# Mutations at the interface of a nanobody and a cold-shock protein

An exposed phenylalanine, lying on a strand between an aspartate and a histidine, marked the site studied on the cold-shock protein of Paenibacillus contaminans. It belonged to a patch of aromatic side chains bordered by charges of both signs. The binder was a nanobody (VHH) of 120 residues. All structures and outcomes here were computed rather than measured, and real binding may differ.

Target sequence: MQKVKPKYTGTVTLYLRNRDYGFIRPDDGEVDVFVHYDDLQMTGIMSLRKGDRVAFDVRQDGKKTRAVNVEVS

Starting binder sequence: QVQLQESGGGLVQPGGSLRLSCTASESMANIVLIGWYRQISGKERELVARITSEGSVTDYSDSVKGRFTITRDNTKNTVYLQMNSLKRGDTAVYYCNAWALRGRGAENIWGQGTQVTVSS

The two are predicted to dock like this:
């Protein structure tokens, strides 16, 4: 059974290695989505660079938002 | 809870200038991405400009490049949008938007908006 791909796609607009976070601009979204290194390491990603194409899901936990299940294309 | 307060809007003639300010109620150390969106009447809100907590990355929409400049003063918890060579098409409500770091996630916060009107 093939693994289900993340629901959204986008482009990394910012990643600050010294702060362990960045932002992804969704292809169909208005506002960039925050991503933290902790969630990147869960899918084996150690860093991102501006311009990387990614697939991801969005997790909303109260007022907090973050990208999860991130895959670099 | 973080609050954003915009100021500096008003009425200006075409070709004129305005400077918008957005002041955060929390230290800029926790405001990781901050900038400006605008809503032209009858349209969806659109990105205008953004700056990082470190001030090293600037994002401008094509419609404002060369005319608008975003800057940041962390000692005043304030971000500025210098708007030059204003056109009637720049008339909109301008909103400050910020991402505040909250542990492993972030909170997206909107200001209340400030009206900019470019008219004779």
């Amino acid at each position: 059974m093939q693994k289900v791909k993340p629901k959204y796609t986008g482009t990394v607009t910012l990643y600050l290695r010294n702060r362990d976070y960045g932002f992804i601009r969704p292809d169909d979204g208005e506002v960039d989505v925050f991503v933290h290194y902790d969630d990147l390491q869960m899918t084996g990603i150690m860093s991102l660079r501006k311009g990387d194409r990614v697939a991801f899901d969005v997790r909303q936990d109260g007022k907090k938002t973050r990208a999860v299940n991130v895959e670099v294309s | 809870q973080v609050q954003l307060q915009e100021s500096g809007g008003g009425l200006v003639q075409p070709g004129g200038s305005l400077r918008l300010s957005c002041t955060a109620s929390e230290s800029m150390a926790n405001i990781v991405l901050i900038g400006w969106y605008r809503q032209i009447s009858g349209k969806e809100r659109e990105l205008v400009a953004r700056i990082t907590s470190e001030g090293s990355v600037t994002d401008y929409s094509d419609s404002v490049k060369g005319r608008f400049t975003i800057t940041r003063d962390n000692t005043k918890n304030t971000v500025y949008l210098q708007m030059n060579s204003l056109k009637r098409g720049d008339t909109a409500v301008y909103y400050c938007n910020a991402w505040a770091l909250r542990g492993r996630g972030a909170e997206n916060i909107w200001g209340q908006g400030t009206q900019v009107t470019v008219s004779s």

Residues were numbered sequentially along each chain, without an antibody scheme. The phenylalanine, target F34, initially met W99, L101 and A106 of the binder's third complementarity-determining region (CDR3). CDR1 rested on target Y21 and F23, while CDR2 formed salt bridges with target R19 and D32. Each design was made from, and compared with, the best one so far, called the parent.

(1) The R50→K + N108→R mutant was predicted to bind less avidly than the parent. In CDR2, lysine kept the arginine's salt bridge with target D32 and its proximity to the like charge of R25. In CDR3, R108 settled against target V31, which asparagine had only grazed. That valine also gained binder Y37 and lost binder W99. The pairing left the responsible mutation unclear.

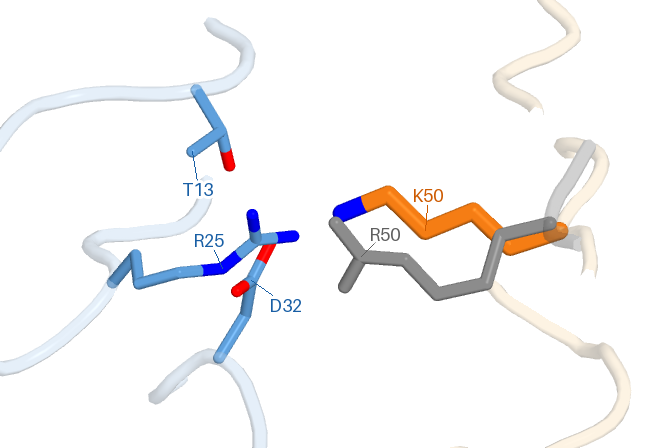
R50→K beside target T13, R25 and D32, with the old side chain gray, the new one orange and target residues blue. Each close-up shows one of several predicted models, with close polar atoms joined by dashes; the text follows the consensus of the predictions, so the two can differ.

(2) N108→R alone was flagged as a possible loss of affinity. The arginine again lay against target V31, binder W99 again lost that contact, and binder T58 reached target L14. This mutation therefore sufficed for a setback, perhaps because a long, charged side chain fitted poorly beside the nonpolar valine.

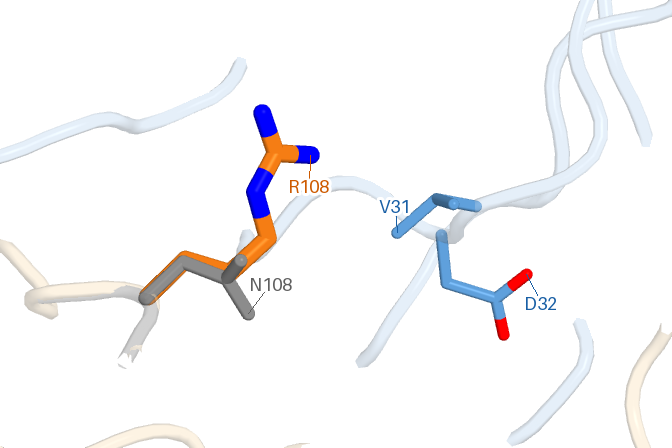
N108→R with target V31 and D32.

(3) Had L33→M + N108→Y been made, binding would probably have been compromised, according to the prediction. In CDR1, methionine retained leucine's contact with target F23 and added L14. Binder Y108 and Y37 both met target V31, while binder W99 lost it. The added nonpolar contacts brought no net benefit, and bulk at position 108 was a plausible but unisolated cause.

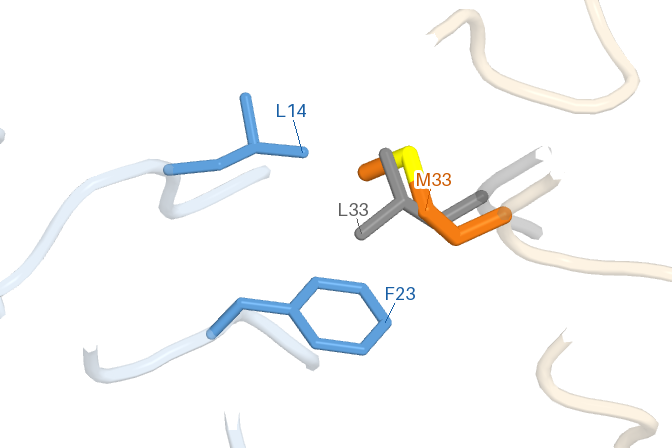
L33→M with target L14 and F23.

(4) Per the model, S53→W probably left recognition of the target intact. The CDR2 serine had only brushed target Y21, and tryptophan did no more than brush R19, although binder T58 gained target L14. The large ring apparently found no surface to cover. The starting sequence remained the parent.

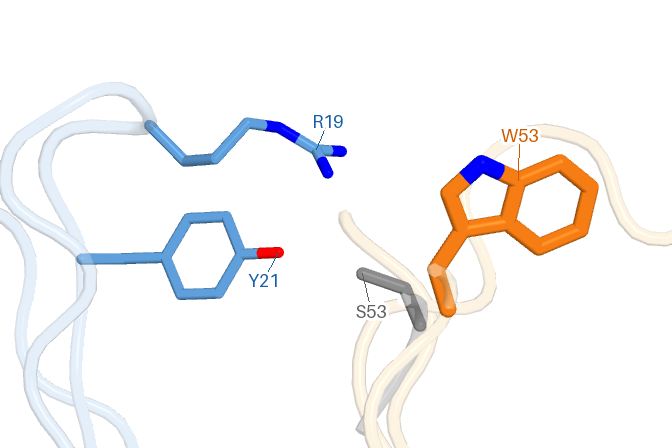
S53→W near target R19 and Y21.

(5) After W99→V, the binder showed a predicted gain in affinity, and this design became the parent. The CDR3 tryptophan had touched target F23, V31, D32, F34 and T65, whereas valine kept only F23. Elsewhere, framework Y37 met target V31, framework E44 met target E30, and binder R104 formed a salt bridge with target D39. The smaller side chain may have let the surrounding surfaces fit together better, so a residue with many contacts was not necessarily the best suited.

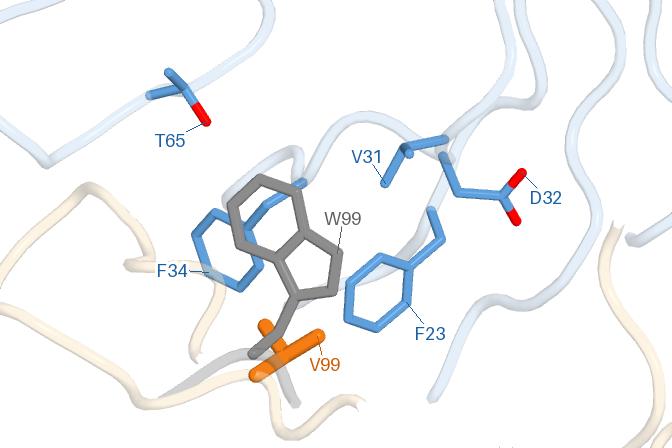
W99→V among target F23, V31, D32, F34 and T65.

(6) The computed affinity conferred by R102→N + A106→S trailed that of the parent. Both CDR3 positions kept their partners: N102 lay on target K64, and S106 on target F34, with its backbone hydrogen bond to T65 preserved. Contacts shifted farther away, where binder R45 lost a backbone hydrogen bond to target E30, binder T58 replaced V57 on target L14, and binder R104 reached target H36. The local contacts did not explain the decline.

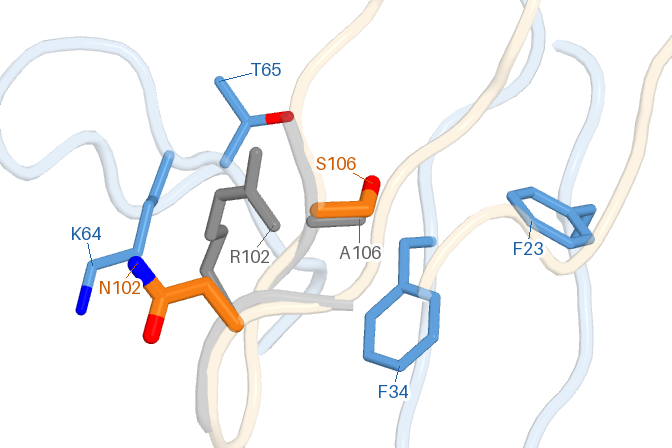
R102→N + A106→S with target F23, F34, K64 and T65.

(7) The R50→L + R104→F mutant was expected to bind less tightly than the parent. Binder R50 had formed a hydrogen bond to target T13 and a salt bridge with D32, neither of which leucine could supply. F104 rested on target H36, giving up the arginine's contact with D38 and its salt bridge with D39. Losing these polar interactions probably outweighed relief from the like charges of target R25 and R66, though neither mutation was isolated.

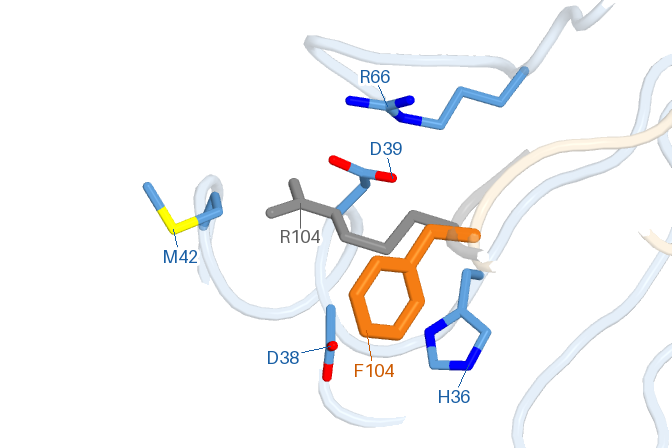
R104→F with target H36, D38, D39, M42 and R66.

(8) For E54→A + A106→L, the prediction flagged a large loss of affinity. The binder could no longer be placed reliably on the target, so no new contacts could be read. Alanine could not preserve the salt bridge from binder E54 to target R19, and leucine may have been too large where binder A106 had sat against target F34 and bonded to the T65 backbone. Either change, or both, could have been responsible.

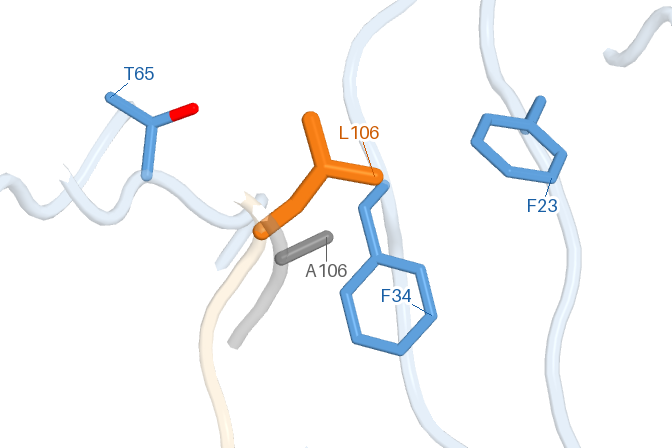
A106→L with target F23, F34 and T65.

(9) Had E54→D been made, binding would probably have been unaffected, as modelled. Aspartate, shorter by one methylene, still formed the salt bridge with target R19, suggesting that either acid could serve. Binder L33 gained target L14, while binder Y37 lost target V31. The parent was retained.

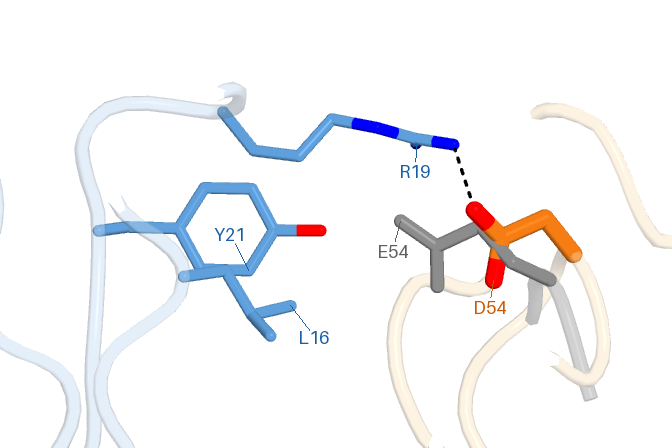
E54→D with target L16, R19 and Y21.

(10) In the model, A106→S probably impaired recognition of the target. Serine preserved both the contact with target F34 and the backbone hydrogen bond to T65. However, binder E44 no longer rested on target E30, binder R50 lost its hydrogen bond to target T13, and binder V57 left target L14. A hydroxyl in this close, nonpolar setting may have shifted the whole binder, and could also have accounted for design 6.

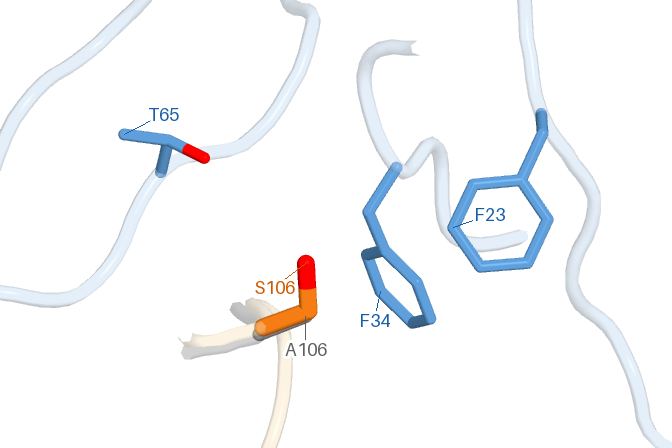
A106→S with target F23, F34 and T65.

(11) After E54→K + R104→Y, predicted affinity fell below that of the parent. Lysine still touched target R19 but replaced a salt bridge with a pair of like charges. Tyrosine lay against target H36 and D38 and hydrogen-bonded to the latter, while the arginine's salt bridge with D39 disappeared. Each mutation removed a complementary charge, so either may have contributed.

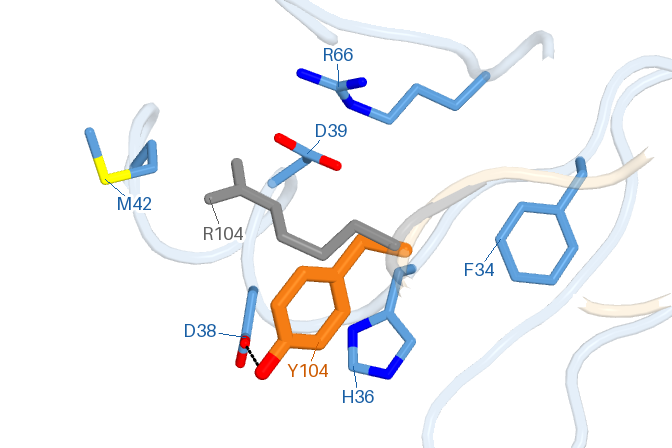
R104→Y with target F34, H36, D38, D39, M42 and R66.

(12) The modelled affinity of E54→D + G105→S exceeded that of the parent, and both mutations were carried forward. D54 maintained the salt bridge with target R19. In CDR3, glycine had only skimmed target F34, T65 and R66, whereas serine formed a hydrogen bond to R66. Binder L33 gained target L14, and binder R104 gained target H36 while losing its bridge to D39. Since E54→D alone had been neutral in the same parent, the serine was the likelier source of the gain.

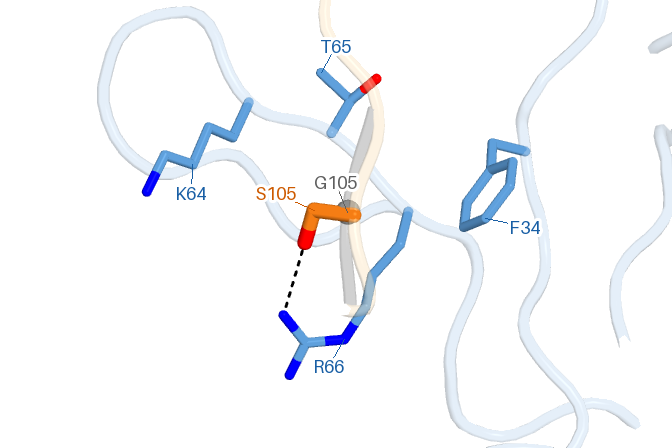
G105→S with target F34, K64, T65 and R66.

(13) The A29→V mutant was predicted to bind about as well as the parent and was not adopted. Neither side chain at this CDR1 position made lasting contact with the target, so the added nonpolar surface presumably had nothing to act on.

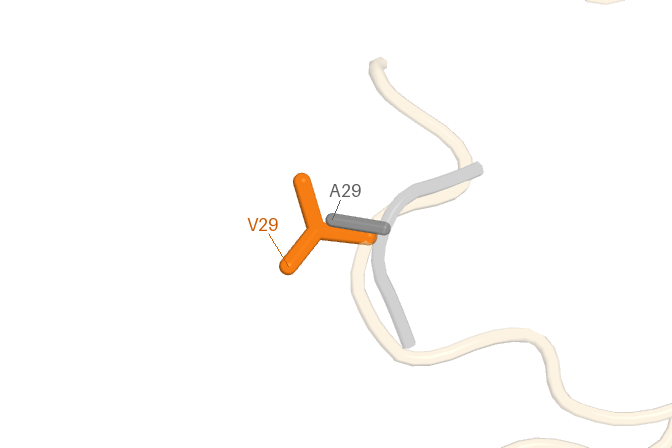
A29→V, with no target residue close enough to be drawn.

(14) R104→K registered as a possibly neutral change in computed affinity. In the parent, the arginine now lay against target H36 and D38 and formed a salt bridge with D38. Lysine reproduced all of this, suggesting that a positive charge on a flexible chain mattered more than the guanidinium group itself. Arginine was kept.

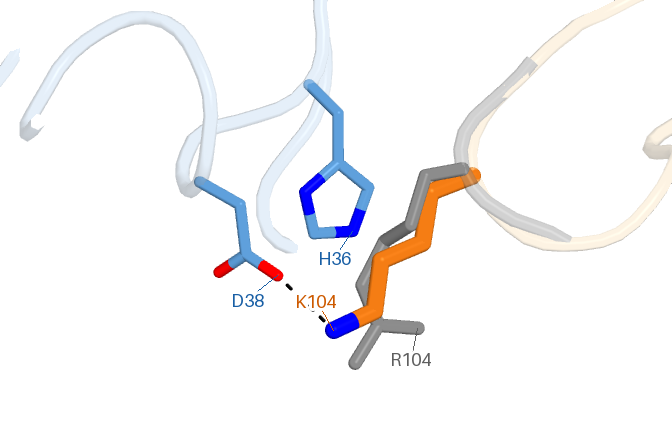
R104→K with target H36 and D38.

(15) Had L101→I + N108→L been made, binding would have been expected to weaken. Isoleucine stayed on target F34, L108 turned a marginal approach to target V31 into a contact, and binder R104 regained its bridge to target D39. These contacts offered no clear reason for the loss. Position 108 had again been enlarged without benefit, but altered branching at position 101 could also have been at fault.

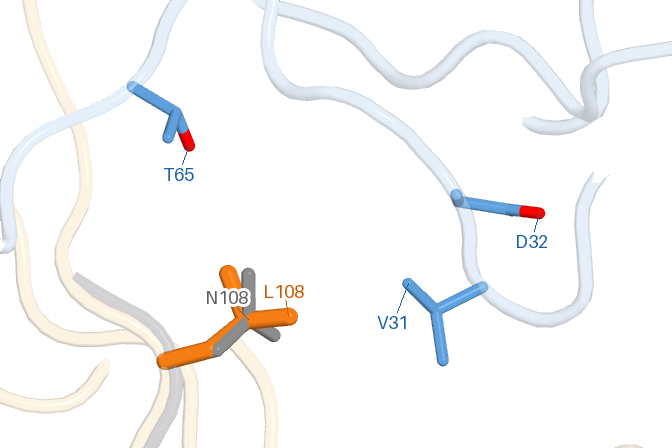
N108→L with target V31, D32 and T65.

(16) Per the model, V99→A + L101→G probably impaired recognition severely. Alanine still reached target F23, but glycine lost the leucine's hold on F34. Binder R102 also left target K64, and binder S105 lost its hydrogen bond to target R66. New contacts from binder R104 to target D39 and binder N108 to target V31 did not compensate. Together, the truncations may have stripped cover from the aromatic patch and loosened CDR3.

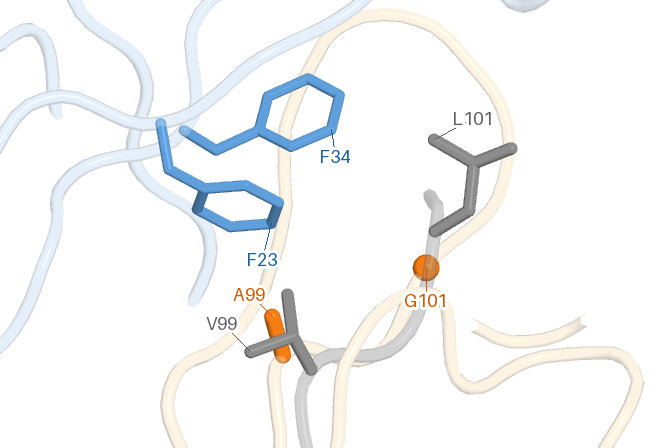
V99→A + L101→G with target F23 and F34.

(17) After V32→Y, the binder showed a large predicted loss in affinity. The CDR1 valine had rested on target Y21. Tyrosine kept that contact, added a backbone hydrogen bond to Y21 and extended to target F34, which binder L101 no longer touched. The ring seemed to have displaced the leucine, at a cost that its own contacts did not repay.

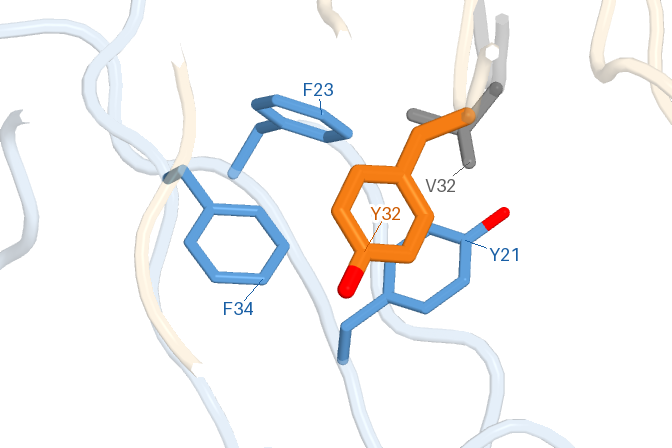
V32→Y with target Y21, F23 and F34.

(18) The predicted affinity conferred by R104→W fell short of the parent's. Arginine had lain on target H36 and formed a salt bridge with D38, whereas tryptophan made only glancing contact with these residues and their neighbors. Taken with the tolerated lysine and the poorer designs containing phenylalanine or tyrosine, this suggested that the target's acidic edge preferred a flexible cation to a ring.

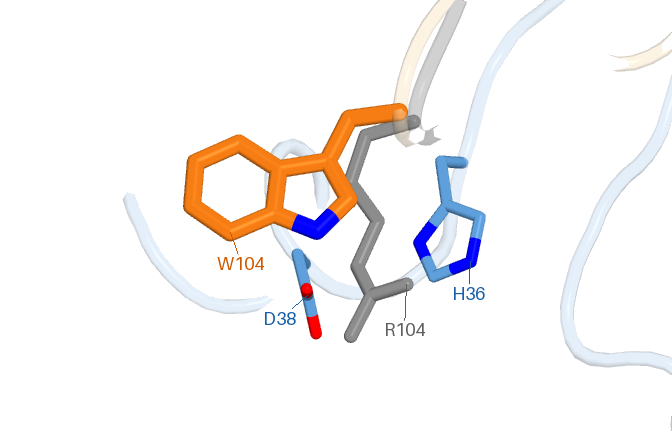
R104→W with target H36 and D38.

The best design overall was design 12, which carried E54→D + W99→V + G105→S. It was predicted to bind better than the starting nanobody, with moderate confidence in the modelled interface.

Final binder sequence: QVQLQESGGGLVQPGGSLRLSCTASESMANIVLIGWYRQISGKERELVARITSDGSVTDYSDSVKGRFTITRDNTKNTVYLQMNSLKRGDTAVYYCNAVALRGRSAENIWGQGTQVTVSS

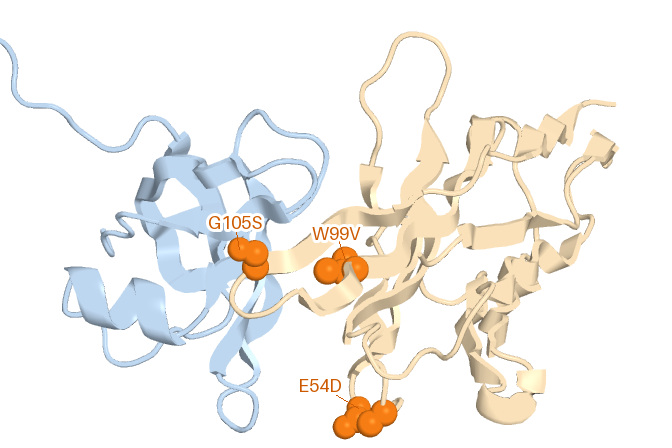
The final complex, with the target pale blue, the binder pale orange and side chains that differ from the start as orange spheres.

For this target, the predictions favored modest aliphatic side chains over the aromatic patch: binder V32 on target Y21, binder L33 and V99 on target F23, and binder L101 and A106 on target F34, with the alanine's backbone bonded to target T65. Around the patch they favored complementary polar groups: an acid at binder position 54 for target R19, arginine at 50 for target D32 and T13, arginine or lysine at 104 for target D38, and serine at 105 for target R66. Framework Y37 and W110 covered target V31, although neither was varied.

The predictions disfavored large rings at binder positions 32, 99 and 104, even a small polar enlargement of A106, and trimming positions 99 and 101 together. Larger residues at 108 and removal of the native charges at 50 or 54 also accompanied poorer designs, though mostly on the evidence of paired mutations. The fit of CDR3 around target F34 appeared more valuable than additional contacts elsewhere.